# Fitting an antibody to a lysine-rich edge of lactoylglutathione lyase

A surface that mixes lysines with aromatic rings poses a double problem. Lysine has a greasy stem but a charged tip that needs water or a polar partner, while tyrosine and tryptophan offer broad faces to cover. The site considered here, on bacterial lactoylglutathione lyase, presented both along a stretch of strands and loops, together with exposed backbone.

Target sequence: MNTQVSVSIDVENLEQAVVFYTNALGCKHKVKYTKQWEVITLGELDIHIQEKKVGTTAAGTEVRHYDRHWTPVHLDFGVTDVRQACDIVEKYGGRIESQSFSDGADIAVCADPFGNGFCLIRE

Starting antibody Fv: VH: EVQLQQSGAELVRPGSSVKISCKGSGYTFTNYLMNWVKQRPGQGLEWIGQIVMDDGGDNYNGKFKGKATLTADKSSSTAYMQLSSLTSEDSAVYFCASPTPFNLDSLSFWGQGTSVTVSS VL: DIVLTQSPASLTVSLGQRATISCRASESLDSNGYSFLHWYQQKPGQPPKLLIYRTSNLESGIPARFSGSGSRTDFTLTINPVEADDVATYYCQQRRDMLPTFGGGTKLEIK

Every structure and binding outcome below came from computation, and none was measured. The prefixes H: and L: mark the antibody's heavy and light chains, each numbered sequentially, and unprefixed residues belong to the target. Each candidate was made from, and compared with, the template, meaning the best design up to that point.

Candidate 1. The changes were H:leucine 33 to proline, H:aspartate 55 to serine and H:asparagine 59 to threonine. The leucine had packed against Tyr33 and Trp37, the aspartate had formed a salt bridge with Lys52, and the asparagine had grazed Tyr33. Predicted binding was weaker. Proline kept only Trp37, serine made no lasting contact, and threonine brushed Thr34. H:Asp105 also lost its backbone hydrogen bond to Tyr33. Reduced aromatic packing and the missing charge pair may both have mattered.

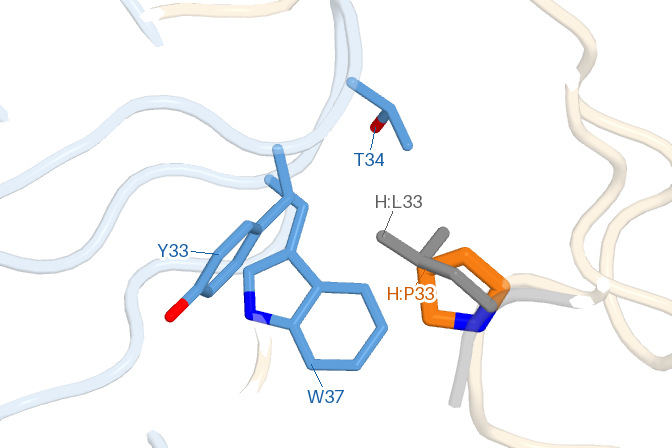
H:leucine 33 to proline near Tyr33, Thr34 and Trp37, with the old side chain gray, the new one orange and target residues blue. Each close-up shows one of several predicted models, with close polar atoms joined by dashes; a bond that most other predictions lack is treated as absent in the text.

Candidate 2. This combined H:asparagine 59 to aspartate, L:arginine 95 to threonine and L:methionine 98 to isoleucine. The asparagine had grazed Tyr33, the arginine had packed on Tyr33 and hydrogen-bonded to its backbone, and the methionine had lain along Lys32 through Lys35. Predicted binding was much weaker, and no reliable pose emerged. The shorter, branched light-chain replacements perhaps could not reach as far, though no change was isolated.

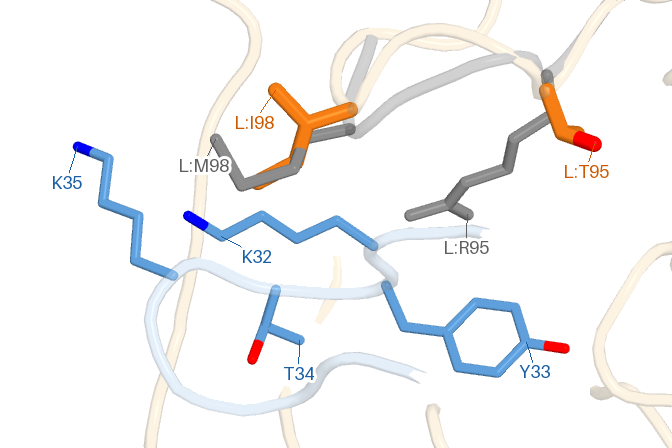
L:methionine 98 to isoleucine and L:arginine 95 to threonine beside Lys32, Tyr33, Thr34 and Lys35.

Candidate 3. A single change, L:tyrosine 34 to phenylalanine, altered a ring that had rested against Lys30. The result was far weaker predicted binding, with no dependable placement of the antibody. Only a hydroxyl had been removed, suggesting that a polar group mattered beside the lysine.

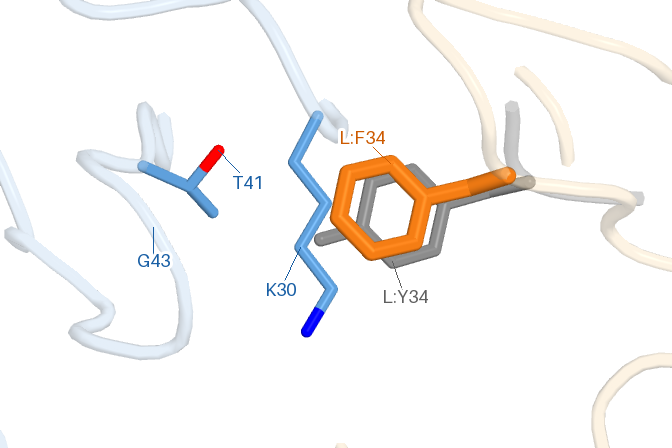
L:tyrosine 34 to phenylalanine with Lys30, Thr41 and Gly43.

Candidate 4. H:tyrosine 32 to histidine replaced a residue in marginal contact with Trp37. Predicted binding was essentially unchanged, and the template stayed. Histidine made no steady contact, while the H:Asp105 backbone bond to Tyr33 and the packing of L:Asn32 on Lys28 disappeared. The position seemed peripheral.

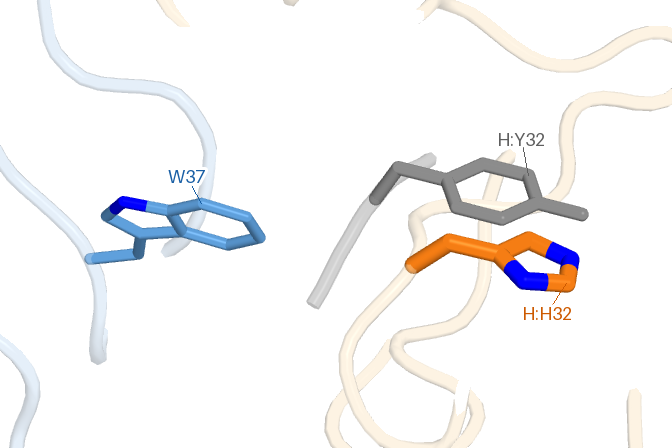
H:tyrosine 32 to histidine near Trp37.

Candidate 5. L:asparagine 32 to tyrosine exchanged an amide that had packed on Lys28 and hydrogen-bonded to the backbone of His29. Predicted binding weakened. The ring packed on His29 but kept neither earlier interaction, so it probably suited this lysine-flanked spot less well than an amide.

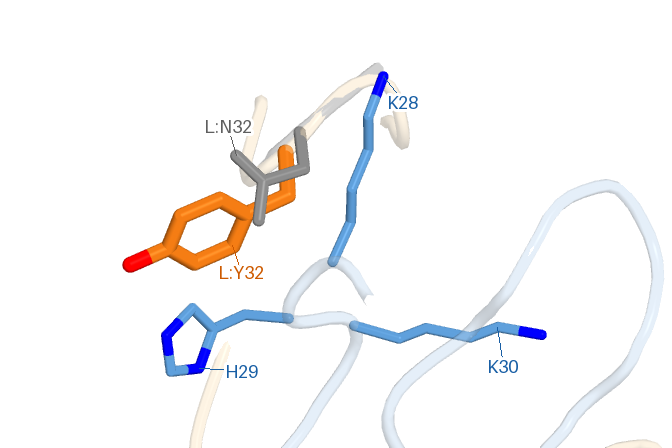
L:asparagine 32 to tyrosine beside Lys28, His29 and Lys30.

Candidate 6. The changes were H:leucine 104 to proline, L:asparagine 32 to glutamine and L:arginine 96 to isoleucine. The leucine had packed on Tyr33 and Trp37 and made a backbone hydrogen bond to Tyr33. The asparagine had engaged Lys28 and His29, and the arginine had skimmed Val31. Predicted binding was stronger, and this became the template. Proline kept both aromatic contacts, glutamine packed on Lys28 and Lys30, isoleucine brushed Val31 and Lys32, and H:Val52 gained Thr34. The gain came despite losing the hydrogen bonds of all three of H:Leu104, H:Asp105 and L:Asn32, plus the H:Asp55 salt bridge. A stiffer loop, a longer amide or less positive charge near the lysines could each have helped.

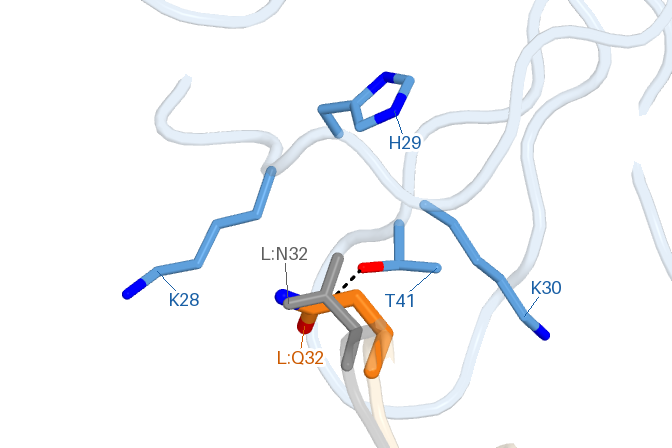
L:asparagine 32 to glutamine with Lys28, His29, Lys30 and Thr41, the earlier binder superimposed on the candidate's pose.

Candidate 7. Here H:leucine 33 to proline accompanied L:serine 31 to lysine and L:arginine 95 to leucine. The leucine now only skimmed Tyr33 and Thr34. The serine had packed on Lys30 and bonded to its backbone, as the arginine had to the backbone of Tyr33. Predicted binding was much weaker, and the pose became uncertain. Crowding or repulsion at Lys30 and the loss of arginine's hydrogen bond were plausible causes.

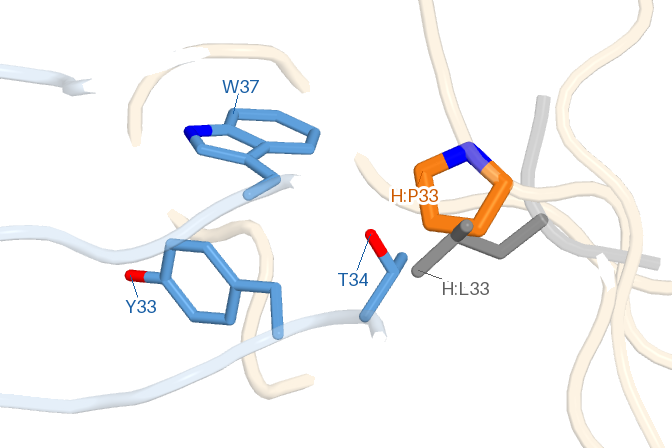
H:leucine 33 to proline among Tyr33, Thr34 and Trp37.

Candidate 8. The light chain received L:serine 31 to tyrosine, L:phenylalanine 36 to asparagine and L:methionine 98 to leucine. The serine had held Lys30, the phenylalanine had covered Lys30 and Val31, and the methionine had spanned Lys32 through Lys35. Far weaker binding was predicted, with no trustworthy complex. Three contact points had been disturbed at once, so their shares could not be separated.

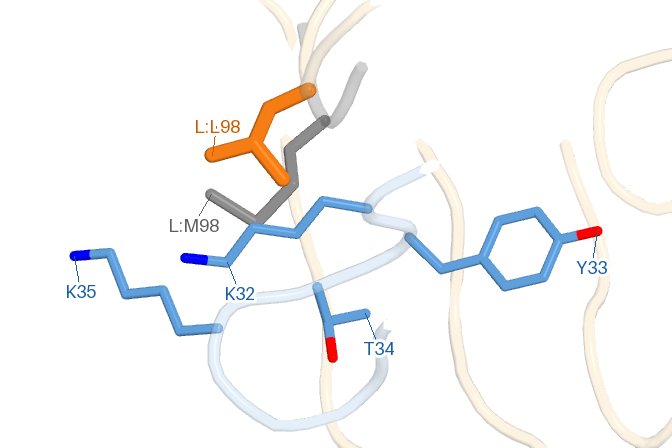
L:methionine 98 to leucine alongside Lys32, Tyr33, Thr34 and Lys35.

Candidate 9. L:serine 31 to tryptophan, made alone, replaced the hydroxyl side chain bonded to the Lys30 backbone. Predicted binding was again much weaker, without a credible pose. A close approach to backbone probably left little room for bulk, which would also fit the lysine and tyrosine tried here.

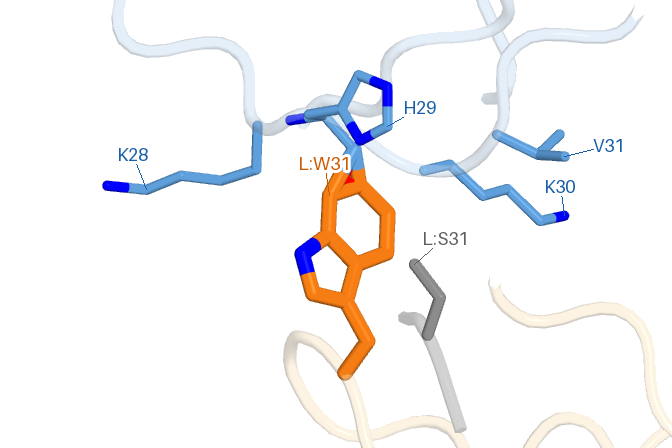
L:serine 31 to tryptophan near Lys28, His29, Lys30 and Val31.

Candidate 10. L:phenylalanine 36 to methionine removed the ring lying over Lys30 and Val31. The predicted binding was weaker. Methionine reached only Lys30, and a new hydrogen bond from H:Asp105 to Tyr33 did not compensate. A broad ring apparently covered the two residues better than a flexible chain.

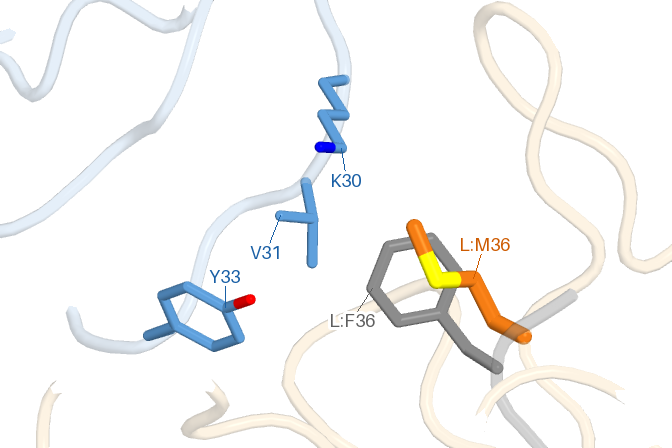
L:phenylalanine 36 to methionine with Lys30, Val31 and Tyr33.

Candidate 11. L:tyrosine 34 to aspartate revisited the residue packed against Lys30. Predicted binding strengthened, and the change entered the template. Aspartate kept the packing and added a salt bridge to Lys30, while H:Asp105 and L:Arg54 gained hydrogen bonds to Tyr33. Taken with the phenylalanine result, this suggested that Lys30 preferred a polar partner, especially an acidic one.

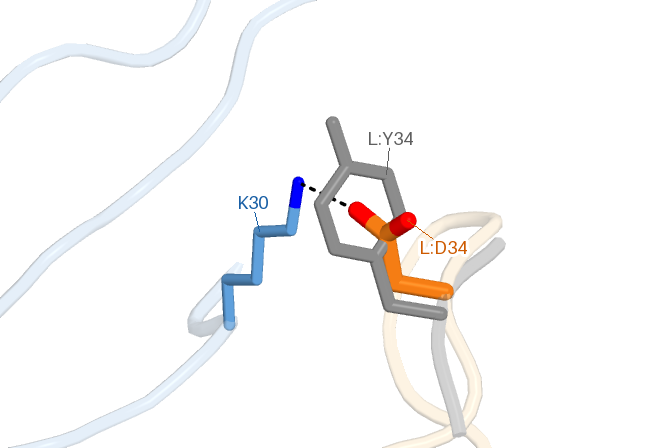
L:tyrosine 34 to aspartate beside Lys30.

Candidate 12. The changes were H:leucine 33 to glycine, H:aspartate 105 to phenylalanine and L:isoleucine 96 to proline. The leucine had packed on Thr34, the aspartate had packed on and hydrogen-bonded to Tyr33, and the isoleucine had grazed Lys30 and Val31. Predicted binding was far weaker. Phenylalanine packed on Val31, Tyr33 and Val39, but glycine only brushed Tyr33, and proline only Val31 and Lys32. H:Tyr32 gained Trp37, and H:Asp54 paired with Lys52. These additions perhaps could not offset losing the leucine's packing and the Tyr33 hydrogen bonds from H:Asp105 and L:Arg54.

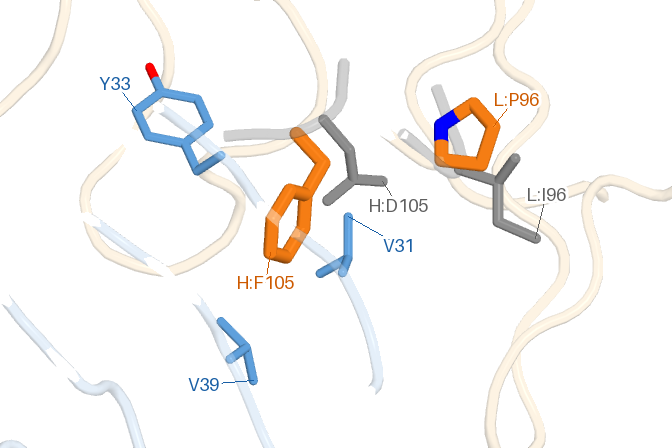
H:aspartate 105 to phenylalanine and L:isoleucine 96 to proline with Val31, Tyr33 and Val39.

Candidate 13. This joined L:aspartate 34 to leucine, L:arginine 95 to asparagine and L:aspartate 97 to asparagine. The old residues had, respectively, paired with Lys30, bonded to the Tyr33 backbone and skimmed Lys32. Much weaker predicted binding followed, with no settled pose. Removing two acids near lysines was a likely cost, although the shortened position 95 could also have contributed.

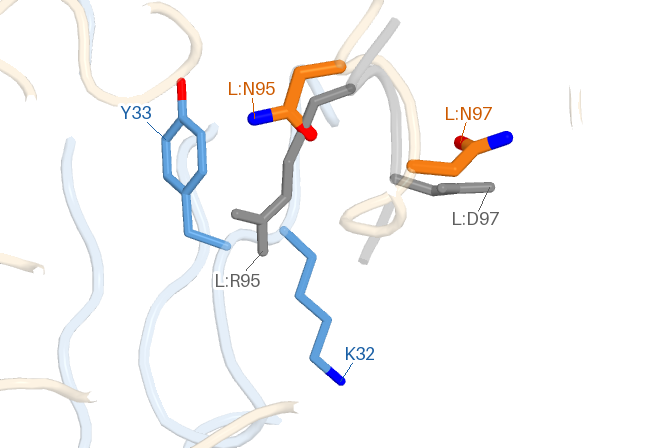
L:arginine 95 to asparagine and L:aspartate 97 to asparagine near Lys32 and Tyr33.

Candidate 14. H:valine 52 to tyrosine came with L:phenylalanine 36 to methionine and L:arginine 95 to phenylalanine. The valine had touched Thr34, the ring Lys30 and Val31, and the arginine the Tyr33 backbone. Predicted binding was weaker. Tyrosine packed on Trp37 and bonded to Gln50, methionine kept only Val31, and the new phenylalanine packed on Tyr33. Polar contacts also formed with His29, Lys32 and Lys52. However, the hydrogen bonds from L:Arg95 and H:Gln50 to the Tyr33 backbone were gone, which, with thinner cover at position 36, may have outweighed the gains.

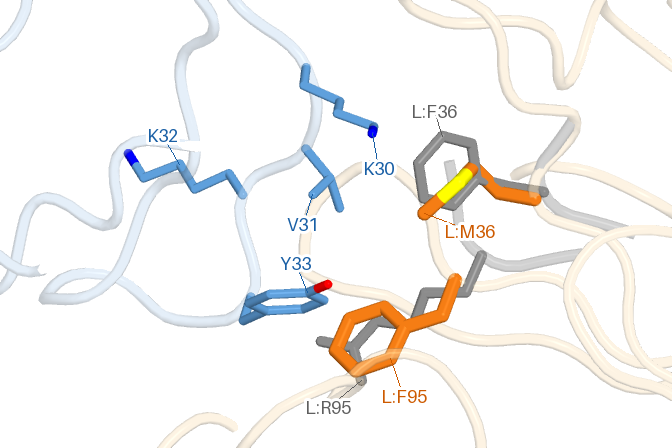
L:arginine 95 to phenylalanine and L:phenylalanine 36 to methionine with Lys30, Val31, Lys32 and Tyr33.

Candidate 15. The changes were H:glycine 57 to asparagine, L:aspartate 30 to threonine and L:threonine 55 to alanine, all at positions without steady target contact. Stronger binding was predicted, and all three were carried forward. Asparagine packed on and hydrogen-bonded to Gln36, while the other two still made no lasting contact. H:Leu33 gained Trp37 as H:Val52 lost Thr34. The amide pairing offered a plausible explanation, but it was not tested alone.

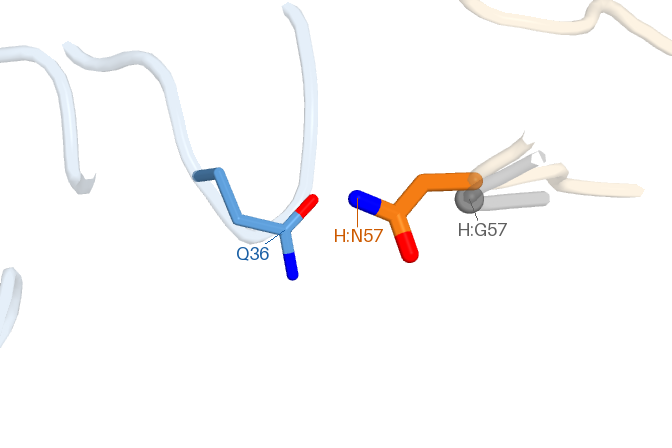
H:glycine 57 to asparagine beside Gln36.

Candidate 16. This combined H:asparagine 57 to aspartate, L:glutamine 32 to alanine and L:isoleucine 96 to arginine. The asparagine had held Gln36, the glutamine had packed on Lys28 and Lys30, and the isoleucine had grazed Val31 and Lys32. Predicted binding came out weaker. Aspartate packed on Lys35 and Gln36, trading the Gln36 hydrogen bond for a Lys35 salt bridge. Alanine touched Lys30 and Thr41, arginine bonded to the Lys30 backbone, and H:Asp58 and L:Ser31 gained hydrogen bonds. The contacts did not readily explain the decline, though losing Lys28 or restoring a positive charge may have counted.

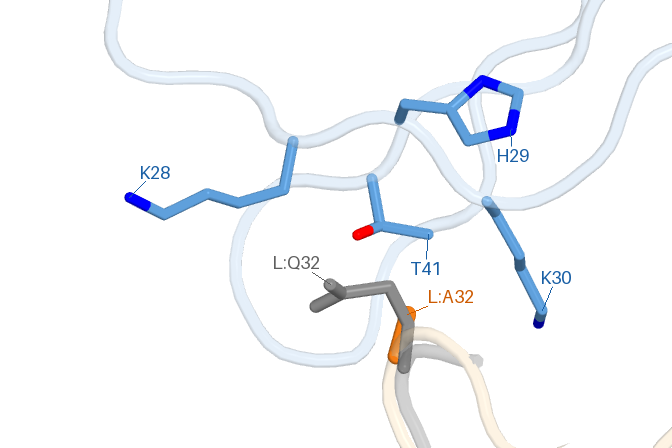
L:glutamine 32 to alanine with Lys28, His29, Lys30 and Thr41.

The best design was candidate 15, which accumulated the changes of candidates 6, 11 and 15. Its predicted binding was far stronger than that of the start, and its interface was modelled with confidence.

Final sequence: VH: EVQLQQSGAELVRPGSSVKISCKGSGYTFTNYLMNWVKQRPGQGLEWIGQIVMDDGNDNYNGKFKGKATLTADKSSSTAYMQLSSLTSEDSAVYFCASPTPFNPDSLSFWGQGTSVTVSS VL: DIVLTQSPASLTVSLGQRATISCRASESLTSQGDSFLHWYQQKPGQPPKLLIYRASNLESGIPARFSGSGSRTDFTLTINPVEADDVATYYCQQRIDMLPTFGGGTKLEIK

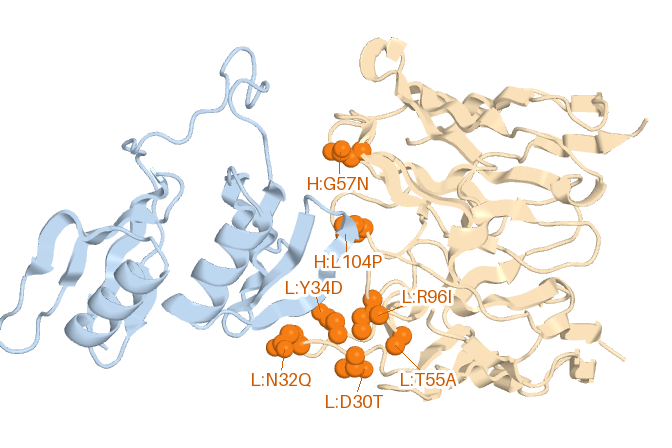
The whole final complex, with the target pale blue, the binder pale orange and side chains that differ from the start as orange spheres.

The predictions favored a binder organized around Lys30 and Tyr33. At Lys30, the clearest evidence supported an acid at L:34, a small hydrogen-bonding serine at L:31 and an aromatic ring at L:36 that also covered Val31. Glutamine at L:32 reached both Lys28 and Lys30. Around Tyr33, the favored design used L:Arg95 and H:Gln50 to bond to the backbone, with further hydrogen bonds from H:Asp105 and L:Arg54. Nonpolar H:Pro104 and H:Leu33 covered Trp37, L:Met98 lay along Lys32 through Lys35, H:Asn57 met Gln36, and H:Asn31 bonded to Lys52. Support for these latter choices came from modelled contacts or grouped changes, and so was less direct.

The predictions disfavored bulk at L:31, tyrosine at L:32, a purely nonpolar side chain at L:34 and loss of the ring at L:36. Every candidate that replaced L:Arg95 also had weaker predicted binding, though always alongside other changes. Extra contacts elsewhere did not reliably make up for disturbing the partners of Lys30 and Tyr33.